Scientist: An isoleucine stands out at this site, a greasy side chain next to an aspartate in a surface loop. It belongs to our target, an HMA domain-containing protein from Flavobacteriaceae: MEQLQTITFGVQGNCGMCKSTIEKSVNSVNGVSNSVWESEKKEIEISFNASKTNETAIHNAIAASGYRTDIVPENEEAYKNLPGCCKYTK

The starting binder is a nanobody, numbered sequentially along its chain: QVQLQESGGGLVQAGGSLRLSCAASGTDVSKNSSGWYRQAPGKERELVAGILSDGRTAYADSVKGRFTISRDNAKNTVYLQMNSLKPEDTAVYYCAVIIRDEALGGRLNIYWGQGTQVTVSS

A model of the two together, with the target as the first chain:
């Protein structure tokens, strides 16, 4: 069953390299069809199949790539491995 | 200055219940995302339950159906109702608020409380 949903939430990032990494991490979650991170607002909009995944899993995937979300802090080791232009002030 | 004061922790037997409270000052919990996190000794701090400014909630799989996050905007307080507690829930529980700083281009700042100990005995 497809249960398509679109959600928006905050994701910290600085640059186009951040955008690429954030979107790639989200798009790799099974059930996500599309994601767009907007750098000025620091928000991501995600379309996904709620029968296959959920918002929590998406937050965790972003945090695991080193980027803080509205409700999940960044993974420390992943953050340390980000390129310098992507390292926001913690 | 943002300050978060957790309360409601303690010792409880397995199967019991506790309600944690996080009283916030210096910020409005109705306009920000907030949540409860826990850290057991030797482990990383993990999300337990979160609530976004628009009211959507998120839970760790290990607590779904047992824990409920809520907030009282009039009291500027976030709650975690913990039912059917297990020894595995033993940890220090931290409240956090994530605040968007518009003056810094929408930067997400996280503020932590000092934590409250929850111990679940078998």
């Amino acid at each position: 069953m497809e249960q398509l949903q679109t959600i928006t939430f905050g994701v910290q990032g600085n640059c186009g390299m951040c955008k690429s990494t954030i979107e790639k991490s989200v798009n790799s979650v099974n059930g996500v069809s599309n994601s767009v991170w907007e750098s000025e607002k620091k928000e991501i909009e995600i379309s996904f199949n709620a029968s296959k995944t959920n918002e929590t899993a998406i937050h965790n995937a972003i945090a695991a790539s080193g980027y803080r979300t509205d409700i999940v802090p960044e993974n420390e080791e992943a953050y340390k491995n980000l390129p310098g232009c992507c390292k926001y002030t913690k | 200055q943002v300050q978060l004061q957790e309360s409601g922790g303690g010792l409880v037997q397995a199967g019991g219940s506790l309600r944690l409270s996080c009283a916030a000052s210096g910020t409005d919990v109705s306009k920000n995302s907030s949540g409860w996190y826990r850290q057991a000794p030797g482990k990383e701090r993990e999300l337990v339950a979160g609530i976004l400014s628009d009211g959507r909630t998120a839970y760790a799989d290990s607590v779904k159906g047992r824990f409920t996050i809520s907030r009282d905007n009039a009291k500027n307080t976030v709650y975690l109702q913990m039912n059917s507690l297990k020894p595995e829930d033993t940890a220090v529980y931290y409240c956090a608020v994530i605040i968007r700083d518009e003056a810094l281009g929408g930067r997400l700042n996280i503020y932590w409380g000092q934590g409250t100990q929850v111990t679940v005995s078998s």

Colleague: That is the target's Ile71, beside Asp70. All structures and outcomes here are computed rather than measured, so whether any design really binds is unknown.

Scientist: Take L52M+G105K. The binder's Leu52, in CDR2, rests on target Ile71, while Gly105, in CDR3, grazes target Glu40 and Lys42. Is that likely to hurt?

Colleague: No, the predicted interaction stays about the same. Met52 also reaches target Phe9 and Glu55, and Lys105 only brushes Lys42. The wider reach brings no evident benefit, so we keep the starting design.

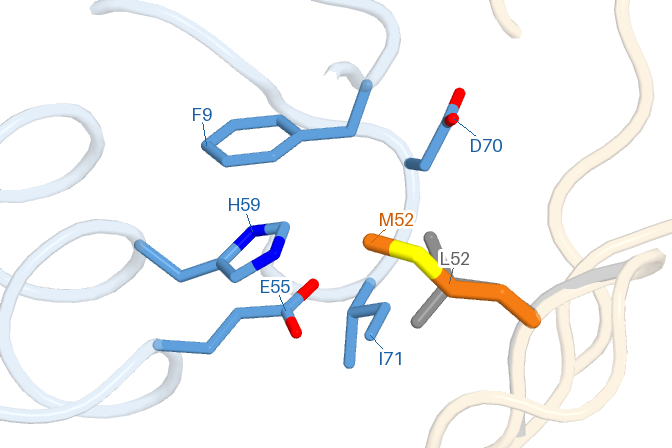
L52M, old side chain gray and new orange, with target Phe9, Glu55 and Ile71 in blue. Only one of the repeated predictions is pictured each time, with dashes for its possible hydrogen bonds; the discussion ignores those that don't recur across predictions.

Scientist: Ile98, in CDR3, lies against target Asp70 and Ile71. Is I98V a poorer binder?

Colleague: Yes, it is predicted to be poorer. Valine, a carbon shorter, keeps Asp70 but misses Ile71, and may underfill the space.

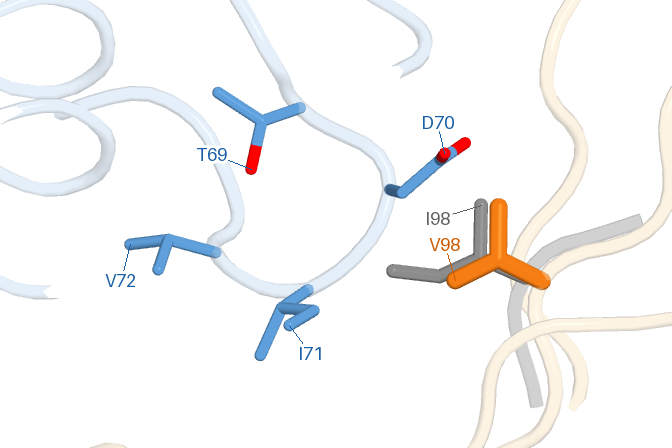
I98V with target Asp70 and Ile71.

Scientist: Consider I98L, at that same contact. Does it raise, lower or preserve binding?

Colleague: It lowers predicted binding sharply, leaving no reliable pose. Leucine matches isoleucine in size but branches farther from the backbone, so shape probably matters here.

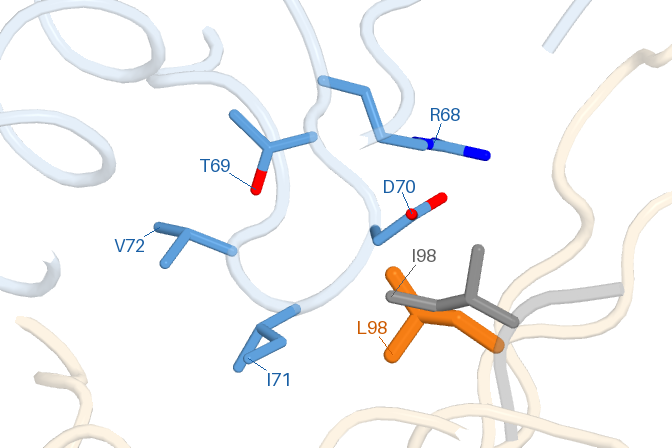
I98L with target Asp70, Ile71 and Val72.

Scientist: Ser33, in CDR1, sits against target Asp70, and Gly105 is peripheral. Does S33H+G105L gain affinity?

Colleague: No, predicted affinity falls steeply, and the binder cannot be placed confidently. A ring may crowd Asp70, though either change could be responsible.

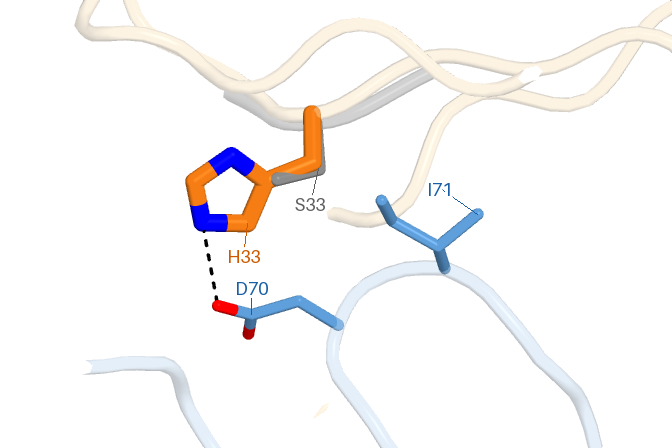
S33H with target Asp70 and Ile71.

Scientist: In CDR3, Arg100 hydrogen-bonds to the target backbone at Lys41 and Lys42. Leu108 nestles against target Gly10, Val11, Gln12 and Thr69, with backbone bonds to Gln12 and Arg68. Could R100Y+L108S cost some grip?

Colleague: Yes, the modelled grip loosens, and the pose is uncertain. Losing arginine's hydrogen-bond donors or leucine's greasy bulk could explain it.

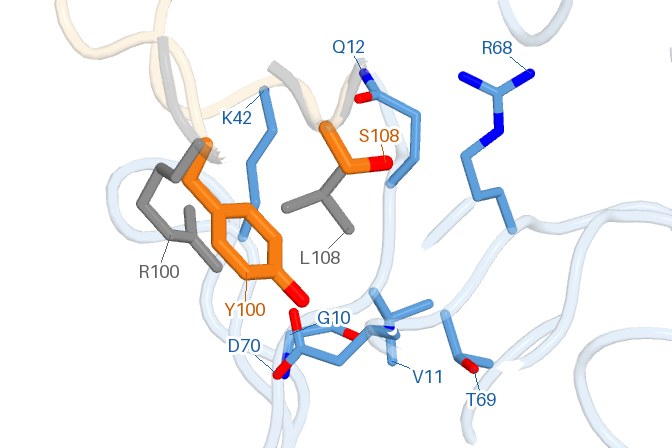
R100Y+L108S laid onto the earlier pose, with target Gly10, Gln12, Lys42 and Thr69.

Scientist: Would G105I alone hurt, where glycine skims target Glu40 and Lys42?

Colleague: No, the interaction probably stays the same. Ile105 finds no lasting contact, and nearby packing merely shuffles. This edge position seems permissive, but we keep glycine.

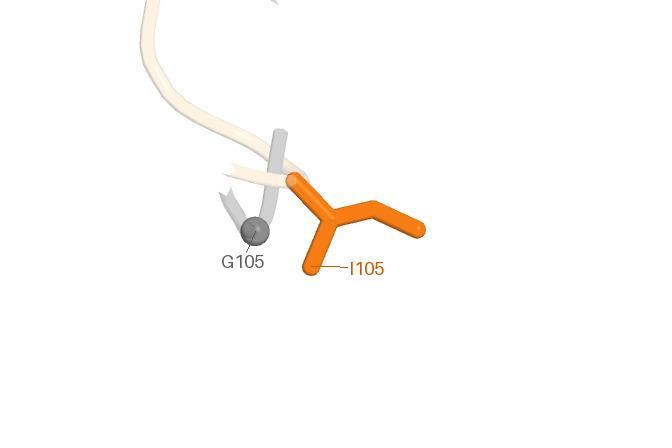
G105I, with no target residue close enough to draw.

Scientist: Arg107, in CDR3, leans on target Gln12 and Thr89. Is R107Y a poorer binder?

Colleague: No, it is predicted to be equivalent, and is not kept. Tyrosine retains both contacts and hydrogen-bonds to Thr89's backbone. The positive charge appears dispensable.

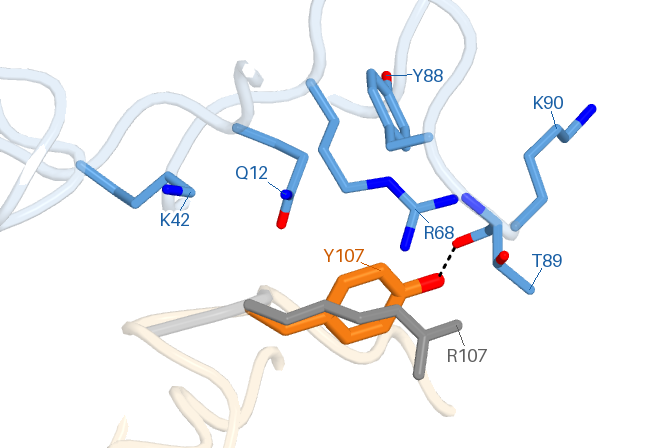
R107Y with target Gln12 and Thr89.

Scientist: Consider S33Y+G105N, replacing the serine against target Asp70 and the peripheral glycine. Which way does binding go?

Colleague: Far down in the prediction, with no trustworthy pose. Since position 105 tolerates isoleucine, I suspect the ring at 33, though neither change is isolated.

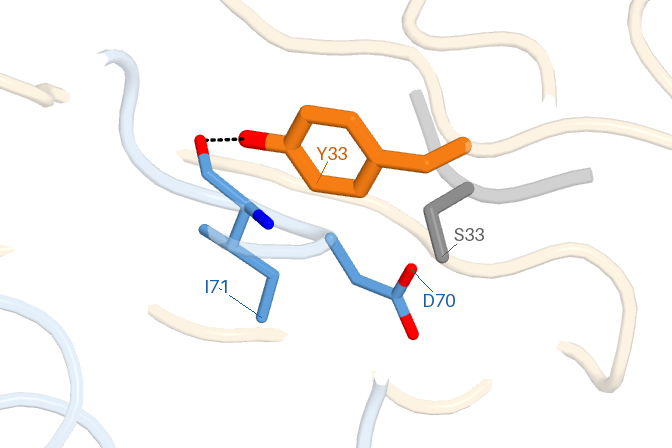
S33Y with target Asp70 and Ile71.

Scientist: Asn109, in CDR3, hardly meets target Arg68. Is N109D a gain in affinity?

Colleague: Yes, predicted affinity improves, making this the best design so far. Asp109 still only grazes Arg68. Binder Tyr37 gains packing on target Ile71, and Leu108 on Arg68, while Ile98 loses Ile71 and Arg107 loses Thr89. Attraction between opposite charges may help, but the contacts don't settle it.

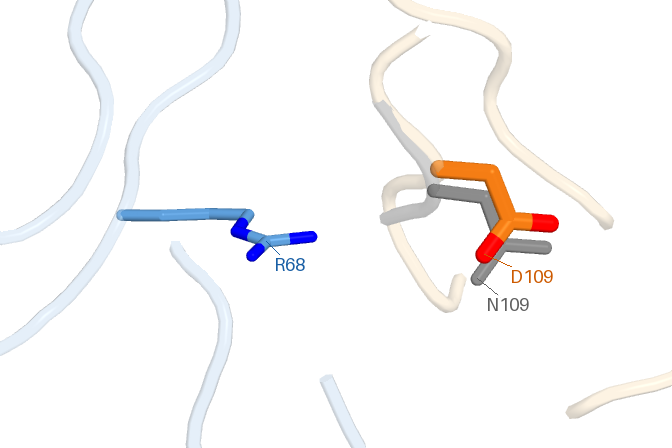
N109D with target Arg68.

Scientist: With Asp109 in place, Ile98 packs only on target Asp70. Could I98V cost grip now?

Colleague: Yes, the modelled grip loosens again. Valine keeps Asp70, so the contacts don't explain this, and losing Ile71 probably wasn't the whole story earlier.

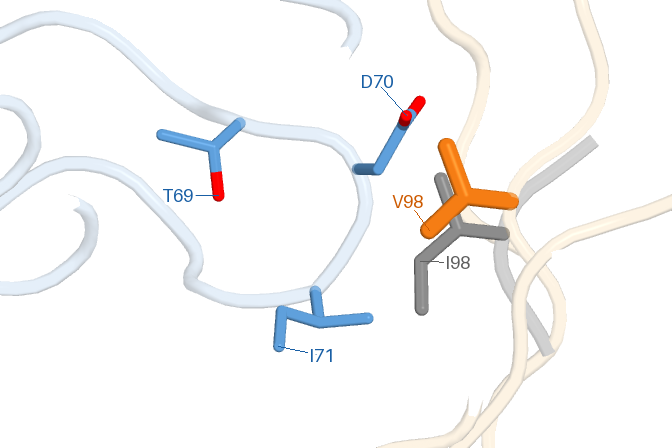
I98V with target Thr69, Asp70 and Ile71.

Scientist: Leu52 now lies on target Asp70 and Ile71. Is L52F likely to hurt?

Colleague: Yes, it likely does. The ring adds contact with target Glu55 and His59, but binder Arg56 loses its hydrogen bond to target Thr8's backbone. The rigid bulk may displace a useful neighbor.

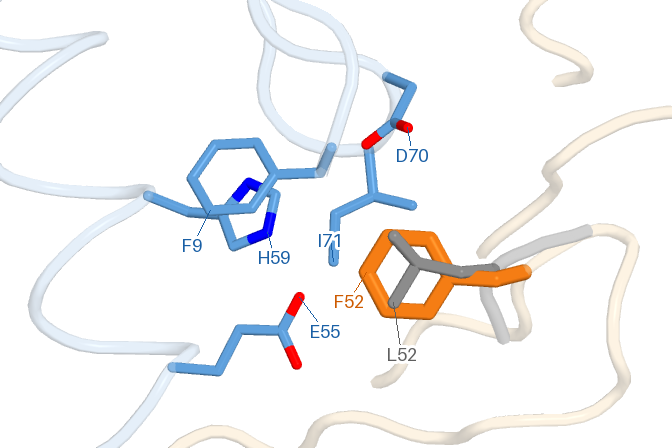
L52F with target Glu55, His59, Asp70 and Ile71.

Scientist: Asp28, in CDR1, has no steady contact, while Ile110, in CDR3, rests on target Arg68 and Pro73. Is D28S+I110Y a poorer binder?

Colleague: No, it is predicted to bind better, and both changes carry forward. Tyr110 keeps that packing and hydrogen-bonds to the target backbone at Thr69, Ile71 and Val72. A ring with a polar tip plausibly suits a loop offering both greasy surface and exposed backbone. Ser28 stays clear of the target, though its contribution isn't separated.

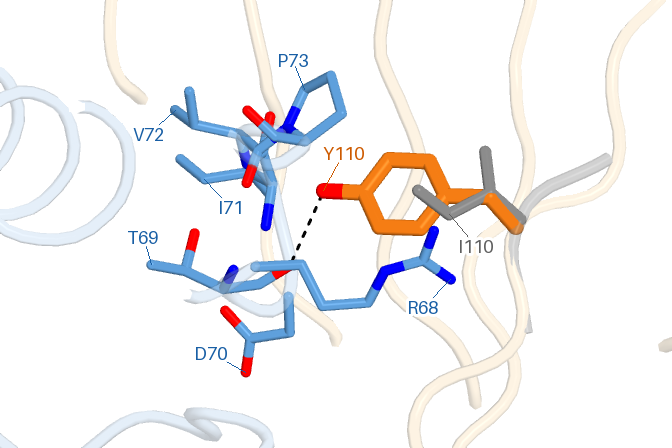
I110Y with target Arg68, Thr69, Ile71, Val72 and Pro73.

Scientist: Consider G106T+Y110R. Gly106, in CDR3, brushes target Gln12, Lys41 and Lys42, and Tyr110 has those backbone bonds. What happens to binding?

Colleague: It drops heavily in the prediction, with no dependable pose. Arginine would put positive charge near target Arg68, and threonine may restrict a turn that glycine allows.

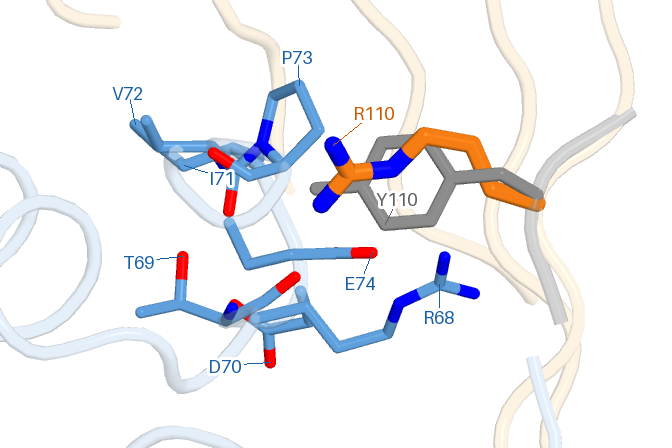
Y110R laid onto the earlier pose, with target Arg68, Ile71 and Pro73.

Scientist: Ser53, in CDR2, has no lasting contact, and Arg107 now leans just on target Gln12. Does S53R+R107Q gain affinity?

Colleague: Yes, predicted affinity improves, giving a new best design so far. Arg53 forms salt bridges with target Glu43 and Asp70, while Gln107 stays on Gln12. Binder Arg100 gives up Glu43 and its bond to Lys42, whose partner becomes Gly105's backbone. In the framework, Leu47 reaches target Ile71 and Asp61 bonds to target Asn54. Pairing with the acidic patch is the likeliest cause, though the changes come together.

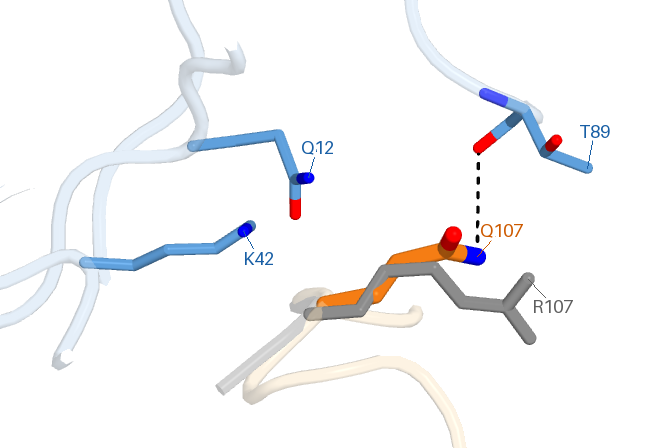
R107Q with target Gln12, Lys42 and Thr89.

Scientist: Leu108 packs on target Val11 and Thr69, and Tyr110 lines the loop from Arg68 to Pro73. Could L108F+Y110H cost grip?

Colleague: Yes, the modelled grip loosens. Phe108 touches more of the target and keeps its backbone bonds, and binder Asp109 forms a salt bridge with Arg68. But His110 only packs on Ile71 and Pro73, perhaps too short for tyrosine's hydrogen bonds. Binder Arg100 and Gly105 also lose their bonds to target Lys41 and Lys42.

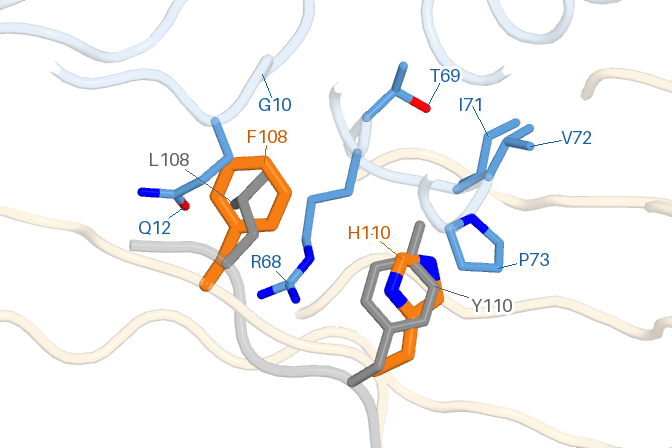
L108F+Y110H with target Gln12, Arg68, Ile71 and Pro73.

Scientist: Would L108T+Y110A hurt, replacing those same residues on the target's loops?

Colleague: Yes, it likely hurts badly. Thr108 keeps its backbone bonds but leaves target Val11 and Thr69, and Ala110 makes no steady contact. Backbone pairing apparently cannot make up for the missing side chains.

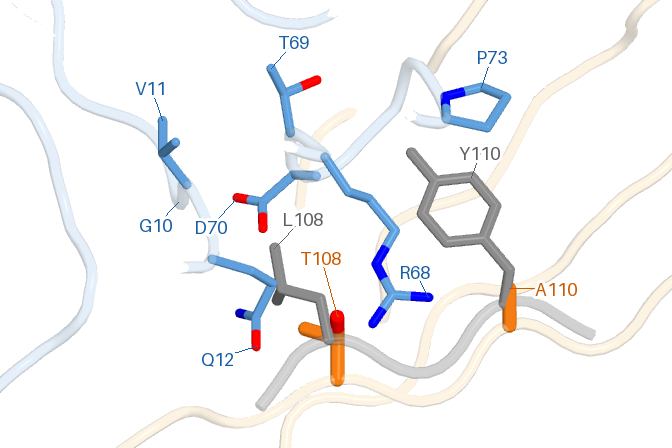
L108T+Y110A with target Val11, Gln12, Thr69 and Pro73.

Scientist: Ser33 now only grazes target Asp70 and Ile71, while Tyr110 bonds to that loop. Is S33N+Y110I a poorer binder?

Colleague: Yes, far poorer in the prediction. Asn33 hydrogen-bonds to Asp70, but Ile110 keeps only packing on Arg68 and Pro73. Losing the hydroxyl probably matters, and asparagine may add crowding.

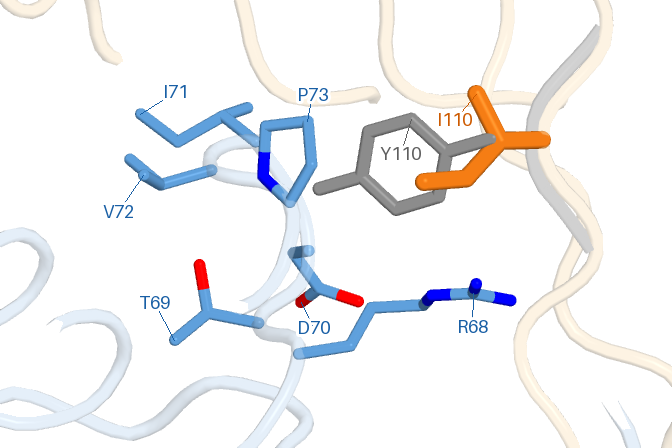
Y110I with target Arg68, Thr69, Ile71, Val72 and Pro73.

Scientist: Consider G105A, now that glycine's backbone bonds to target Lys42. Is binding raised, lowered or preserved?

Colleague: Preserved, by the prediction. Alanine merely skims target Glu40 and Lys42, so that bond seems to count for little. Glycine stays.

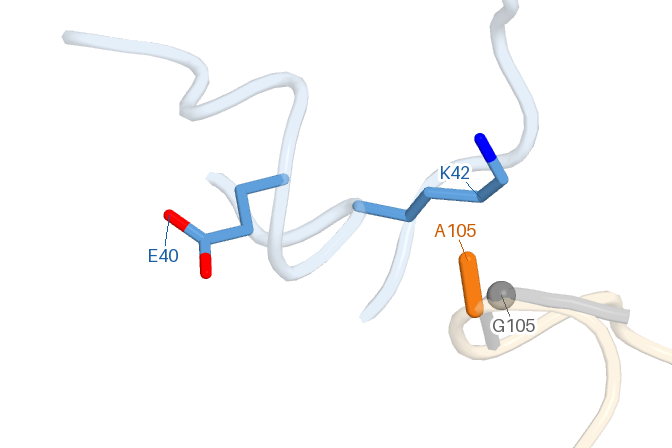
G105A with target Glu40 and Lys42.

Scientist: Arg56, in CDR2, packs on target Ile7, bonds to Thr8's backbone and forms a salt bridge with Glu55. Does R56I gain affinity?

Colleague: No, predicted affinity falls. Isoleucine scarcely reaches Glu55, and presumably lacks the length and charge to link the target's strand and helix.

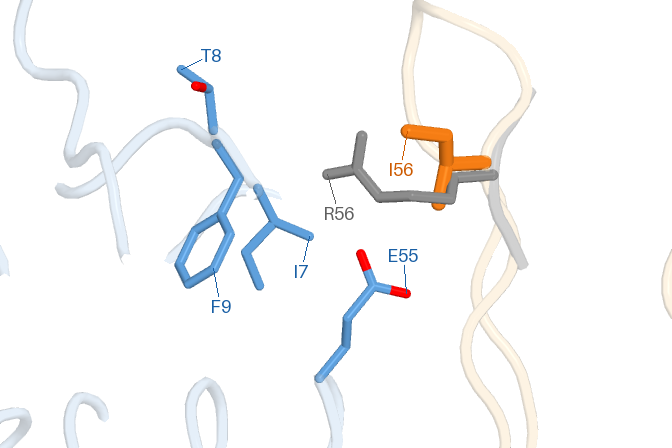
R56I with target Ile7, Thr8 and Glu55.

Scientist: Which design comes out best overall?

Colleague: The one with D28S+S53R+R107Q+N109D+I110Y. It is predicted to bind far better than the start, with a confidently modelled interface: QVQLQESGGGLVQAGGSLRLSCAASGTSVSKNSSGWYRQAPGKERELVAGILRDGRTAYADSVKGRFTISRDNAKNTVYLQMNSLKPEDTAVYYCAVIIRDEALGGQLDYYWGQGTQVTVSS

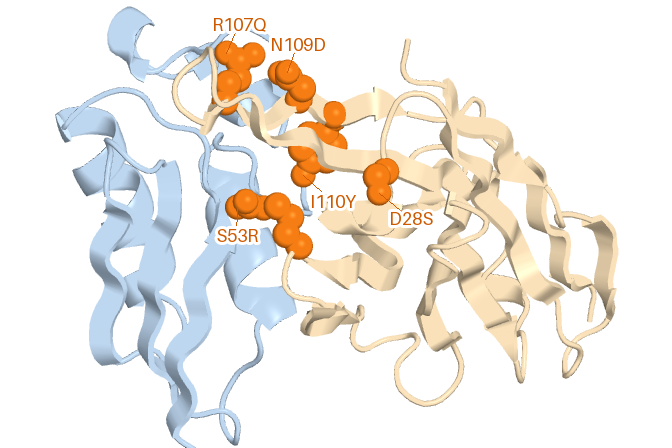
The final complex, target pale blue and binder pale orange, with changed side chains as orange spheres.

Scientist: So what does this target want?

Colleague: The predictions favor covering its loop from Arg68 to Pro73. On the binder, that means tyrosine at 110 for packing and backbone bonds, isoleucine at 98 and leucines at 52 and 108, with framework Tyr37, Leu47 and Trp112 alongside. They favor arginines at 53 and 56 facing the target's acids, and aspartate at 109 near its Arg68. Binder positions 105 and 107 look more permissive.

Avoid valine or leucine at 98, phenylalanine at 52 and isoleucine at 56. On evidence from paired changes only, also avoid enlarging Ser33, shrinking Leu108, or replacing Arg100, Gly106 or Tyr110. Fitting shape, charge and exposed backbone appears to matter more than touching more of the target.